User: The target is a peptidase inhibitor family I36 protein: MKLRMWPLCAVSALAMLFPVTAAQAAPAAAAPACPGGSVCFYSGSDYSGKSWEWTANSGYRDLPPALHDHVGSFVANTDACFIAYQPTEKRAVHNGDWRRDYRGDFGGRMDGVGPGHC

The starting binder is a nanobody: QVQLVESGGALVQPGGSLRLSCAASGRTSSILVYRWYRQAPGKEREWVAYISVNYGRILYEDSVKGRFTISRDDARNTVYLQMNSLKPEDTAVYYCAALDVNYWGLVEYWGQGTQVTVSS

Structure prediction before any mutation:
Amino acid sequence: MKLRMWPLCAVSALAMLFPVTAAQAAPAAAAPACPGGSVCFYSGSDYSGKSWEWTANSGYRDLPPALHDHVGSFVANTDACFIAYQPTEKRAVHNGDWRRDYRGDFGGRMDGVGPGHC
Amino acid sequence: QVQLVESGGALVQPGGSLRLSCAASGRTSSILVYRWYRQAPGKEREWVAYISVNYGRILYEDSVKGRFTISRDDARNTVYLQMNSLKPEDTAVYYCAALDVNYWGLVEYWGQGTQVTVSS
């Protein structure tokens, strides 16, 4: 007596729903400590590369060679004036200002820094 | 105030050389950069070169690169422009300028100019 086994493999198509993970914001890289009354400059983005601290008490200063036309990021803990020499341009910067990626902006052209009131 | 006095302009033949001087006096301690400009007859004034005070960064306008050299003597408070391989198109009044800082921002001082004529 042949019992027909019916192979009803109902293959349920499991649609593998991959959750679209919302891209989690990477934790913001903490800026290195920057003293009050100073601007801290970095040649790379996200506070990387060569660094230089300018204090407002020092007055107007030429950027050091590693930073001419090459400011990738900064933290300002004082008012400041960022300066390009040719053509002459200036940008006011305020206490509490910061940029993680500045090279494509004025950081690609700046040559000097001085006290606020541009 | 800052005063700038240019000297050394002359008549010279094509291929010749001149050295211009710019003597700076007054309150020069806050000057950021010294510049040379030139103005040919009937033309707008054009930038030629600059030298920064702190680190001595130098930049030239493309048409003078390799022919002109800017330099500075800090002890004499004087900026120089050595001009070699002079061409008729270098004929102009040459001006020294200084970019200075005051409380209100940036101020530029100018000399009276010195005439350079390149002609056979």

Where do they meet?

Advisor: Mostly on target loops bearing Tyr60, Asp62, His68, Asp69, Tyr85, Gln86 and Thr88, with Ile83 and Asp111 on strands. All three of the binder's CDR loops take part. Numbering runs sequentially along each chain, not by an antibody scheme. Every structure and binding outcome here is computed, and none is measured.

User: What does p.Tyr50Met do in the binder?

Advisor: Tyr50, in CDR2, rests against target Tyr85 and Gln86. Predicted affinity is about the same, so the start remains the working design. Methionine keeps the Tyr85 contact, suggesting that a long nonpolar chain can stand in for the ring.

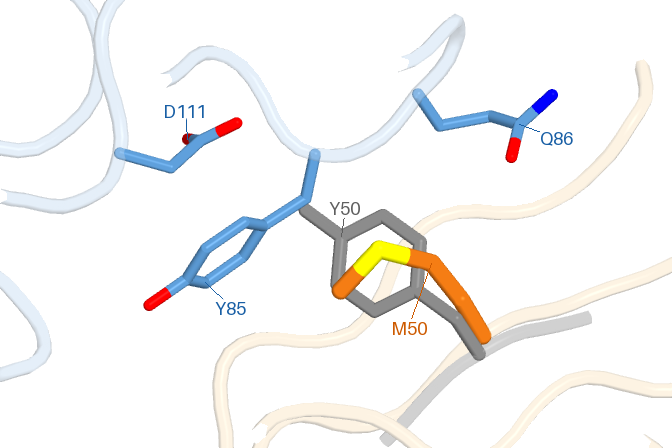
The change p.Tyr50Met, with the old side chain gray, the new one orange, and target Tyr85, Gln86 and Asp111 blue. Here and below, any dashes link polar atoms that lie close in one sampled model; the text counts only contacts that most of the models share.

User: And p.Gly105Ile?

Advisor: Gly105, in CDR3, only grazes target His117. This variant leaves predicted affinity essentially unchanged and is not kept. Isoleucine finds no lasting contact, so its bulk probably goes unused.

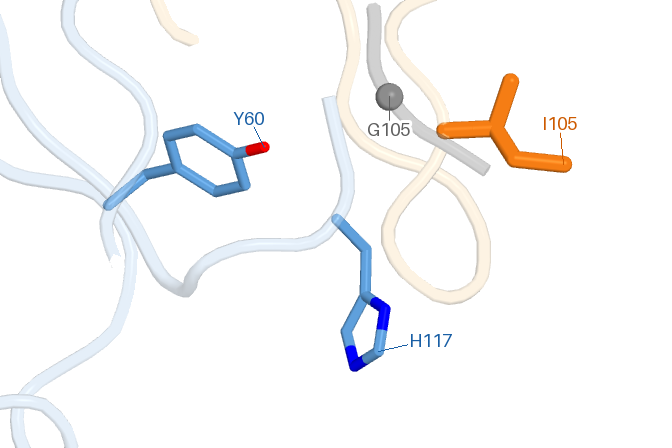
The change p.Gly105Ile, with target Tyr60 and His117.

User: What about p.Tyr50Ala?

Advisor: This removes the ring lying against target Tyr85 and Gln86. Predicted affinity is lower. No reliable pose emerges, but alanine is plausibly too short to pack as tyrosine or methionine does.

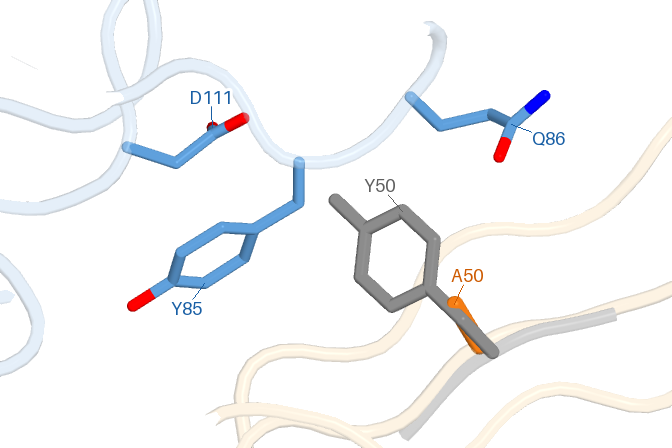
The change p.Tyr50Ala, with target Tyr85, Gln86 and Asp111.

User: How does p.Val33Trp fare?

Advisor: Val33, in CDR1, brushes target Tyr85. The variant has lower predicted affinity. Its placement is uncertain, though tryptophan may simply be too large for the space.

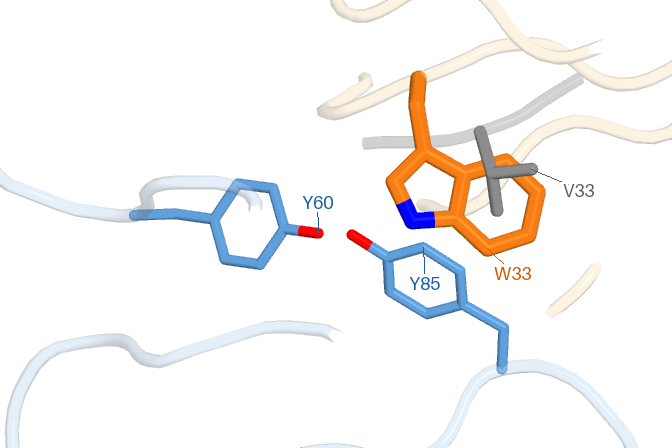
The change p.Val33Trp, with target Tyr60 and Tyr85.

User: And p.Val33Thr with p.Tyr50Phe?

Advisor: Binder Val33 skims target Tyr85, while binder Tyr50 meets both that ring and target Gln86. Together the changes lower predicted affinity, leaving no dependable pose. One adds a hydroxyl and the other removes one, and either could be responsible.

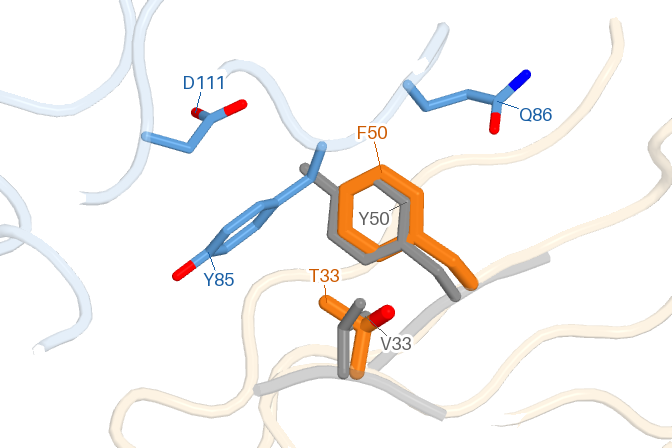
The changes p.Val33Thr and p.Tyr50Phe, with target Tyr85, Gln86 and Asp111.

User: What happens with p.Arg35Asn?

Advisor: Arg35, in CDR1, hydrogen-bonds to the target's Gln86, Thr88 and Tyr85 backbone. Predicted affinity holds roughly level, and arginine stays. Asparagine hardly reaches Gln86, but other contacts may compensate: binder Tyr37 bonds to it, and binder Leu99 and Leu106 meet target Thr88 and Lys90, respectively.

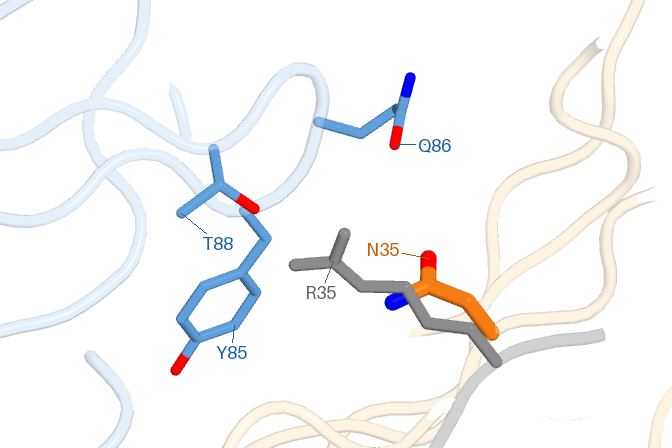
The change p.Arg35Asn, with target Tyr85, Gln86 and Thr88.

User: What does p.Arg57Lys do?

Advisor: Arg57, in CDR2, lies against target His68 and forms salt bridges with target Asp69 and Asp111. Predicted affinity is much higher, and this becomes the working design. Lysine packs and pairs with Asp69 alone, and the pose shifts. Binder Leu32, Tyr55 and Leu59 gain contacts with target Asp62, His68 and Gln86, respectively, while some others are lost. The shorter side chain keeps the positive charge and may let the whole nanobody settle more favorably.

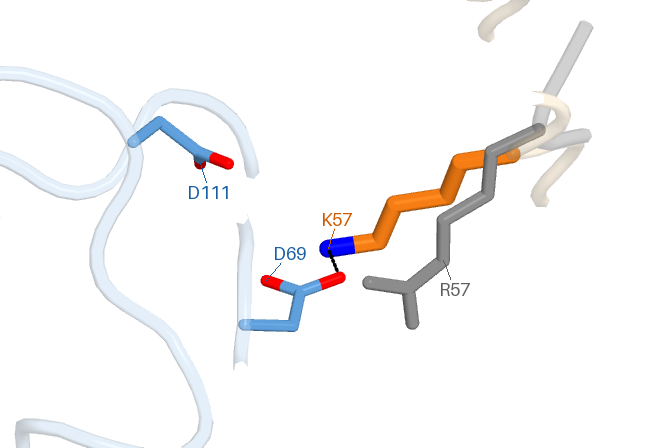
The change p.Arg57Lys, with target Asp69 and Asp111 and the old binder laid onto the new pose.

User: From there, what about p.Arg35Asn with p.Val101Trp?

Advisor: Binder Arg35 now bonds to the target's Gln86 and Tyr85 backbone, and Val101, in CDR3, nestles against target Tyr60, Arg61 and Tyr85. Predicted affinity is far lower, with no trustworthy pose. Asparagine alone is tolerated in the starting design, so crowding by tryptophan is a reasonable but unproven explanation.

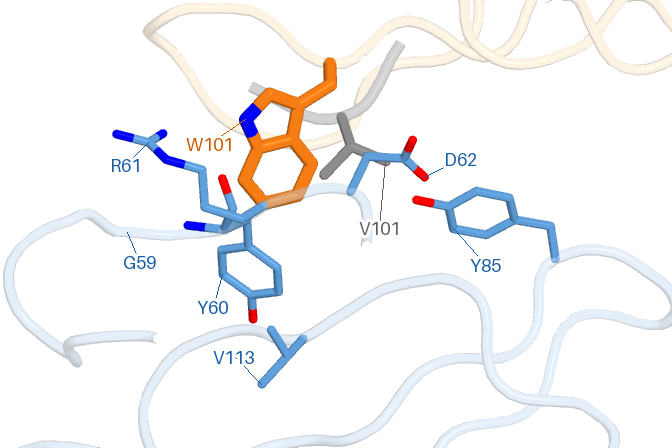
The change p.Val101Trp, laid onto the earlier pose, with target Tyr60, Arg61, Asp62 and Tyr85.

User: And p.Leu106Val?

Advisor: Leu106, in CDR3, leans on target Tyr85. With valine, predicted affinity is lower. It only grazes target Ile83, and probably lacks the reach to cover this hydrophobic patch.

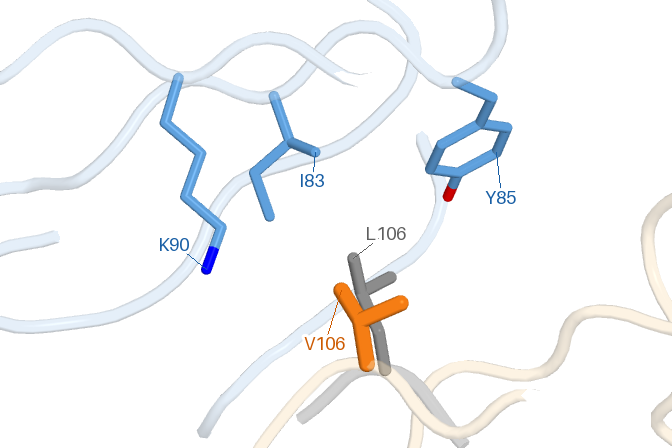
The change p.Leu106Val, with target Ile83, Tyr85 and Lys90.

User: How about p.Tyr50Leu with p.Tyr55Leu?

Advisor: Binder Tyr50 touches target Gln86, while binder Tyr55 rests on target His68 and hydrogen-bonds to target Asp111. The pair gives much lower predicted affinity. In a shifted pose, Leu50 still meets Gln86, but Leu55 has no stable partner. Losing the ring and hydroxyl at 55 may matter most, though neither change is seen alone.

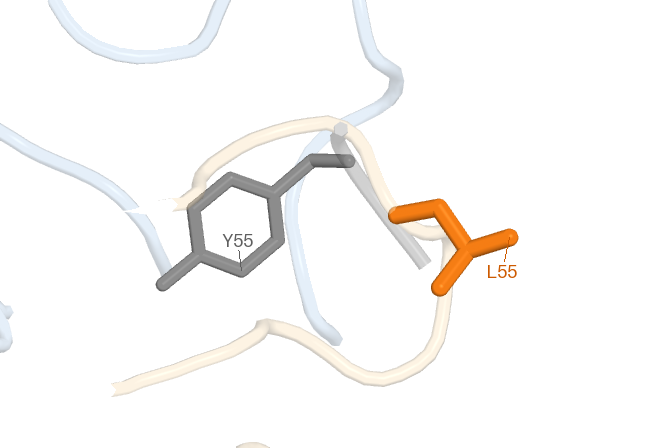
The change p.Tyr55Leu, with the old binder laid onto the new pose and no target residue near enough to draw.

User: What of p.Arg35Leu with p.Val101Phe?

Advisor: These replace the arginine bonded to target Tyr85 and Gln86 and the valine against target Tyr60, Arg61 and Tyr85. Predicted affinity comes out far lower. The pose moves, and phenylalanine reaches target Tyr60, Cys81, Ile83, Gly114 and Pro115. However, leucine's side chain cannot hydrogen-bond, and CDR2 loses packing on target His68 and Asp69. The local gain seems to come at the expense of the wider fit.

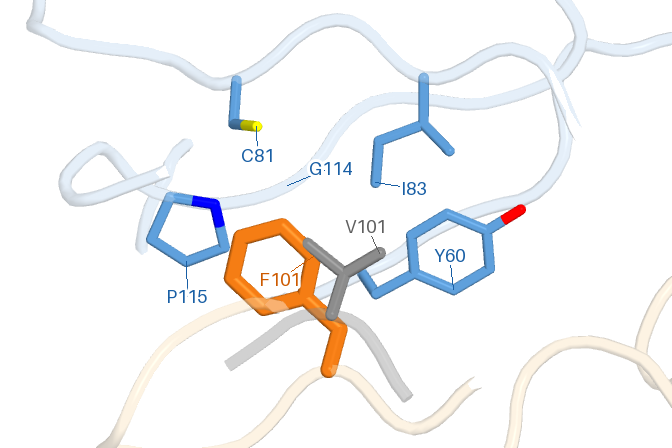
The change p.Val101Phe, with target Tyr60, Ile83 and Pro115 and the old binder laid onto the new pose.

User: And p.Lys57Arg with p.Tyr103Thr?

Advisor: Binder Lys57 pairs with target Asp69. Tyr103, in CDR3, lies along target Ser58 and Gly59 and bonds to the backbone of target Asn57 and Tyr60. Here predicted affinity is much lower. Arginine again bridges target Asp69 and Asp111, while threonine merely brushes target Tyr60 and Pro115. Undoing the favorable lysine probably contributes, and losing the ring may add to the cost.

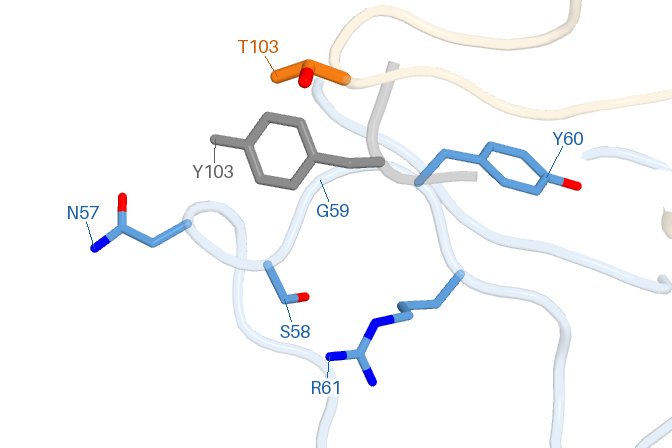
The change p.Tyr103Thr, with target Asn57 through Arg61.

User: What do p.Tyr50Gln and p.Asn102Leu do together?

Advisor: Binder Tyr50 contacts target Gln86, and Asn102, in CDR3, skims target Tyr60. They give far lower predicted affinity. The variant cannot be placed reliably, so contacts offer no explanation, though polar glutamine may suit position 50 poorly.

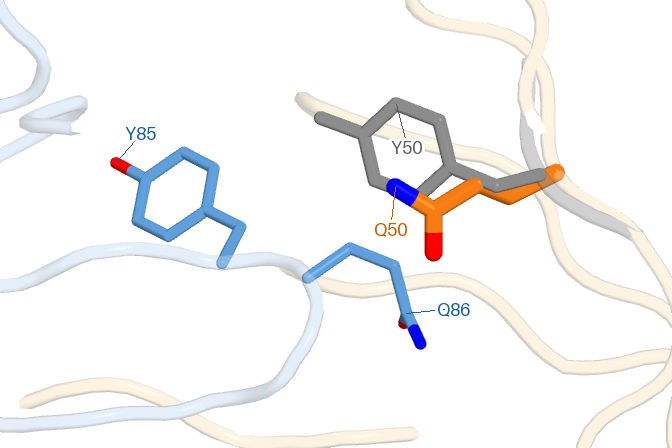
The change p.Tyr50Gln, laid onto the earlier pose, with target Tyr85 and Gln86.

User: How about p.Val101Ser with p.Tyr103Gln?

Advisor: The valine sits against target Tyr60, Arg61 and Tyr85, and the tyrosine runs along target Asn57 through Tyr60. Predicted affinity is lower. Serine retains only Tyr60, and glutamine scarcely meets target Gly59. Smaller, more polar side chains probably cover this surface less well.

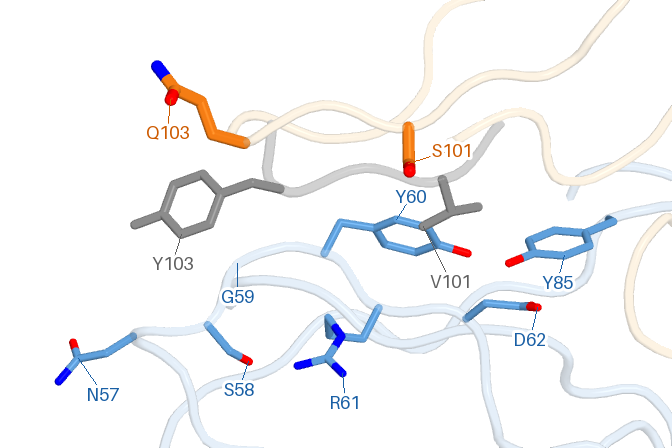
The changes p.Val101Ser and p.Tyr103Gln, with target Asn57 through Asp62 and Tyr85.

User: And p.Leu59Lys with p.Trp104Tyr?

Advisor: Leu59, in CDR2, rests on target Gln86, and Trp104, in CDR3, grazes target Tyr60. The result is much lower predicted affinity. The new lysine forms a salt bridge with target Asp69, while the tyrosine holds no contact. The pose shifts, costing binder Arg35 its bond to Gln86 and binder Tyr55 its packing on target His68. An added salt bridge apparently cannot offset those losses.

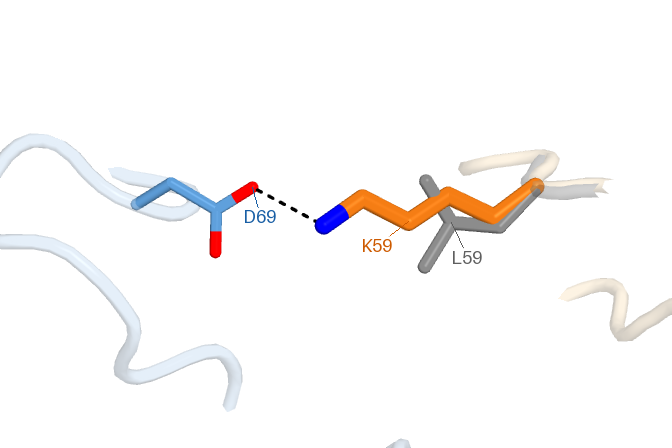
The change p.Leu59Lys, with target Asp69 and the old binder laid onto the new pose.

User: What about p.Val101Pro with p.Asn102Thr?

Advisor: The valine meets target Tyr60, Arg61 and Tyr85, and the asparagine just brushes Tyr60. Predicted affinity is higher, so both changes join the working design. Proline packs against Tyr60, which threonine only skims. Binder Val33 and Tyr50 gain contact with target Tyr85, and binder Trp104 with target Pro115, although binder Tyr103 releases target Asn57 and Ser58. Proline restricts the backbone and may hold CDR3 in a useful shape, but its effect cannot be separated from threonine's.

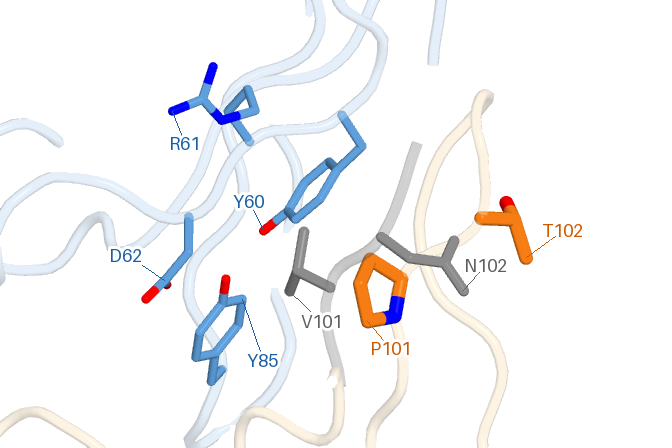
The changes p.Val101Pro and p.Asn102Thr, with target Tyr60, Arg61, Asp62 and Tyr85.

User: And p.Val33Ala with p.Leu106Ile?

Advisor: Binder Val33 now rests on target Tyr85, and binder Leu106 on target Tyr60, Ile83 and Tyr85. This variant has higher predicted affinity and becomes the working design. Isoleucine keeps the same partners, alanine has no steady one, and binder Arg35 regains its bond to target Thr88. The fit around Tyr85 may be easier, but the contacts do not reveal which change helps.

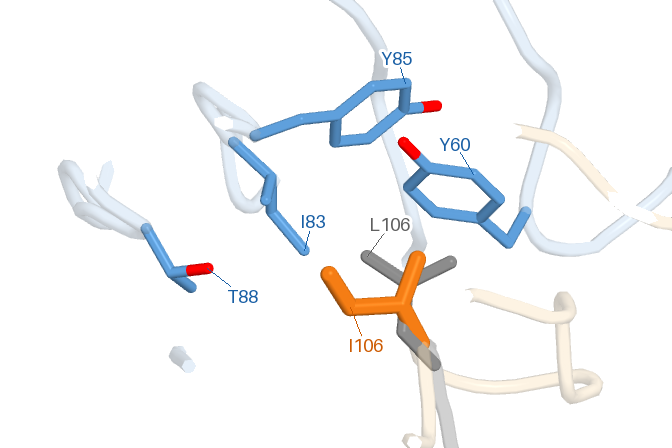
The change p.Leu106Ile, with target Tyr60, Ile83, Tyr85 and Thr88.

User: What does p.Tyr50Asn do?

Advisor: Binder Tyr50 lies against target Tyr85 and Gln86. Predicted affinity is far lower, and tyrosine stays. No convincing pose is found, but a short polar amide probably cannot replace the ring's packing surface.

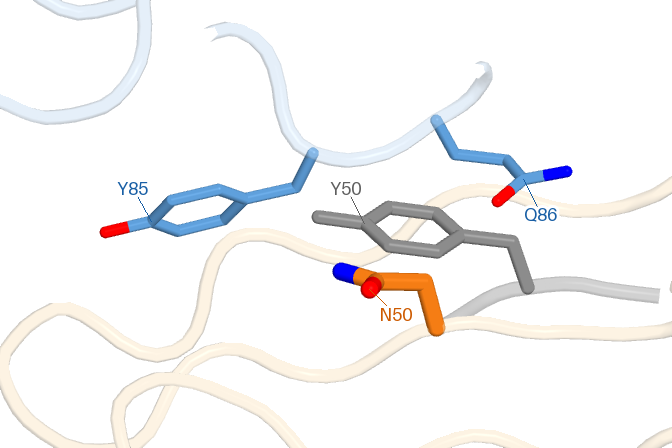
The change p.Tyr50Asn, with target Tyr85 and Gln86.

User: Which design ranks highest overall?

Advisor: The one carrying p.Val33Ala, p.Arg57Lys, p.Val101Pro, p.Asn102Thr and p.Leu106Ile. Its interface is modelled with confidence, and its predicted affinity is much higher than the start's.

Its sequence is: QVQLVESGGALVQPGGSLRLSCAASGRTSSILAYRWYRQAPGKEREWVAYISVNYGKILYEDSVKGRFTISRDDARNTVYLQMNSLKPEDTAVYYCAALDPTYWGIVEYWGQGTQVTVSS

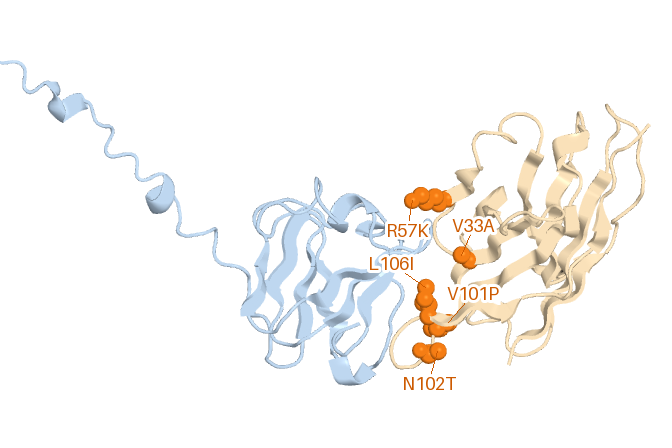
The whole final complex, with the target pale blue, the binder pale orange and the side chains that differ from the start as orange spheres.

User: So what does this target want from a binder?

Advisor: In CDR2, the predictions favor lysine at 57, facing target Asp69, the only gain traced to a single change. Nearby, binder Tyr55 engages target His68 and Asp111. Binder position 50 appears to need a sizeable, largely nonpolar side chain near target Tyr85 and Gln86, with tyrosine or methionine serving. Binder Arg35 supplies hydrogen bonds to that loop, though asparagine is tolerated in the starting design.

In CDR3, they favor Pro101 with Thr102 beside target Tyr60, and Tyr103 along the target's backbone. Binder position 106 suits leucine or isoleucine over target Ile83 and Tyr85, with isoleucine doing best when paired with binder Ala33.

They disfavor alanine or asparagine at binder position 50, tryptophan at 33 and valine at 106. Paired changes also caution, less directly, against large aromatics at 101, replacing the tyrosines at 55 and 103, and lysine at 59.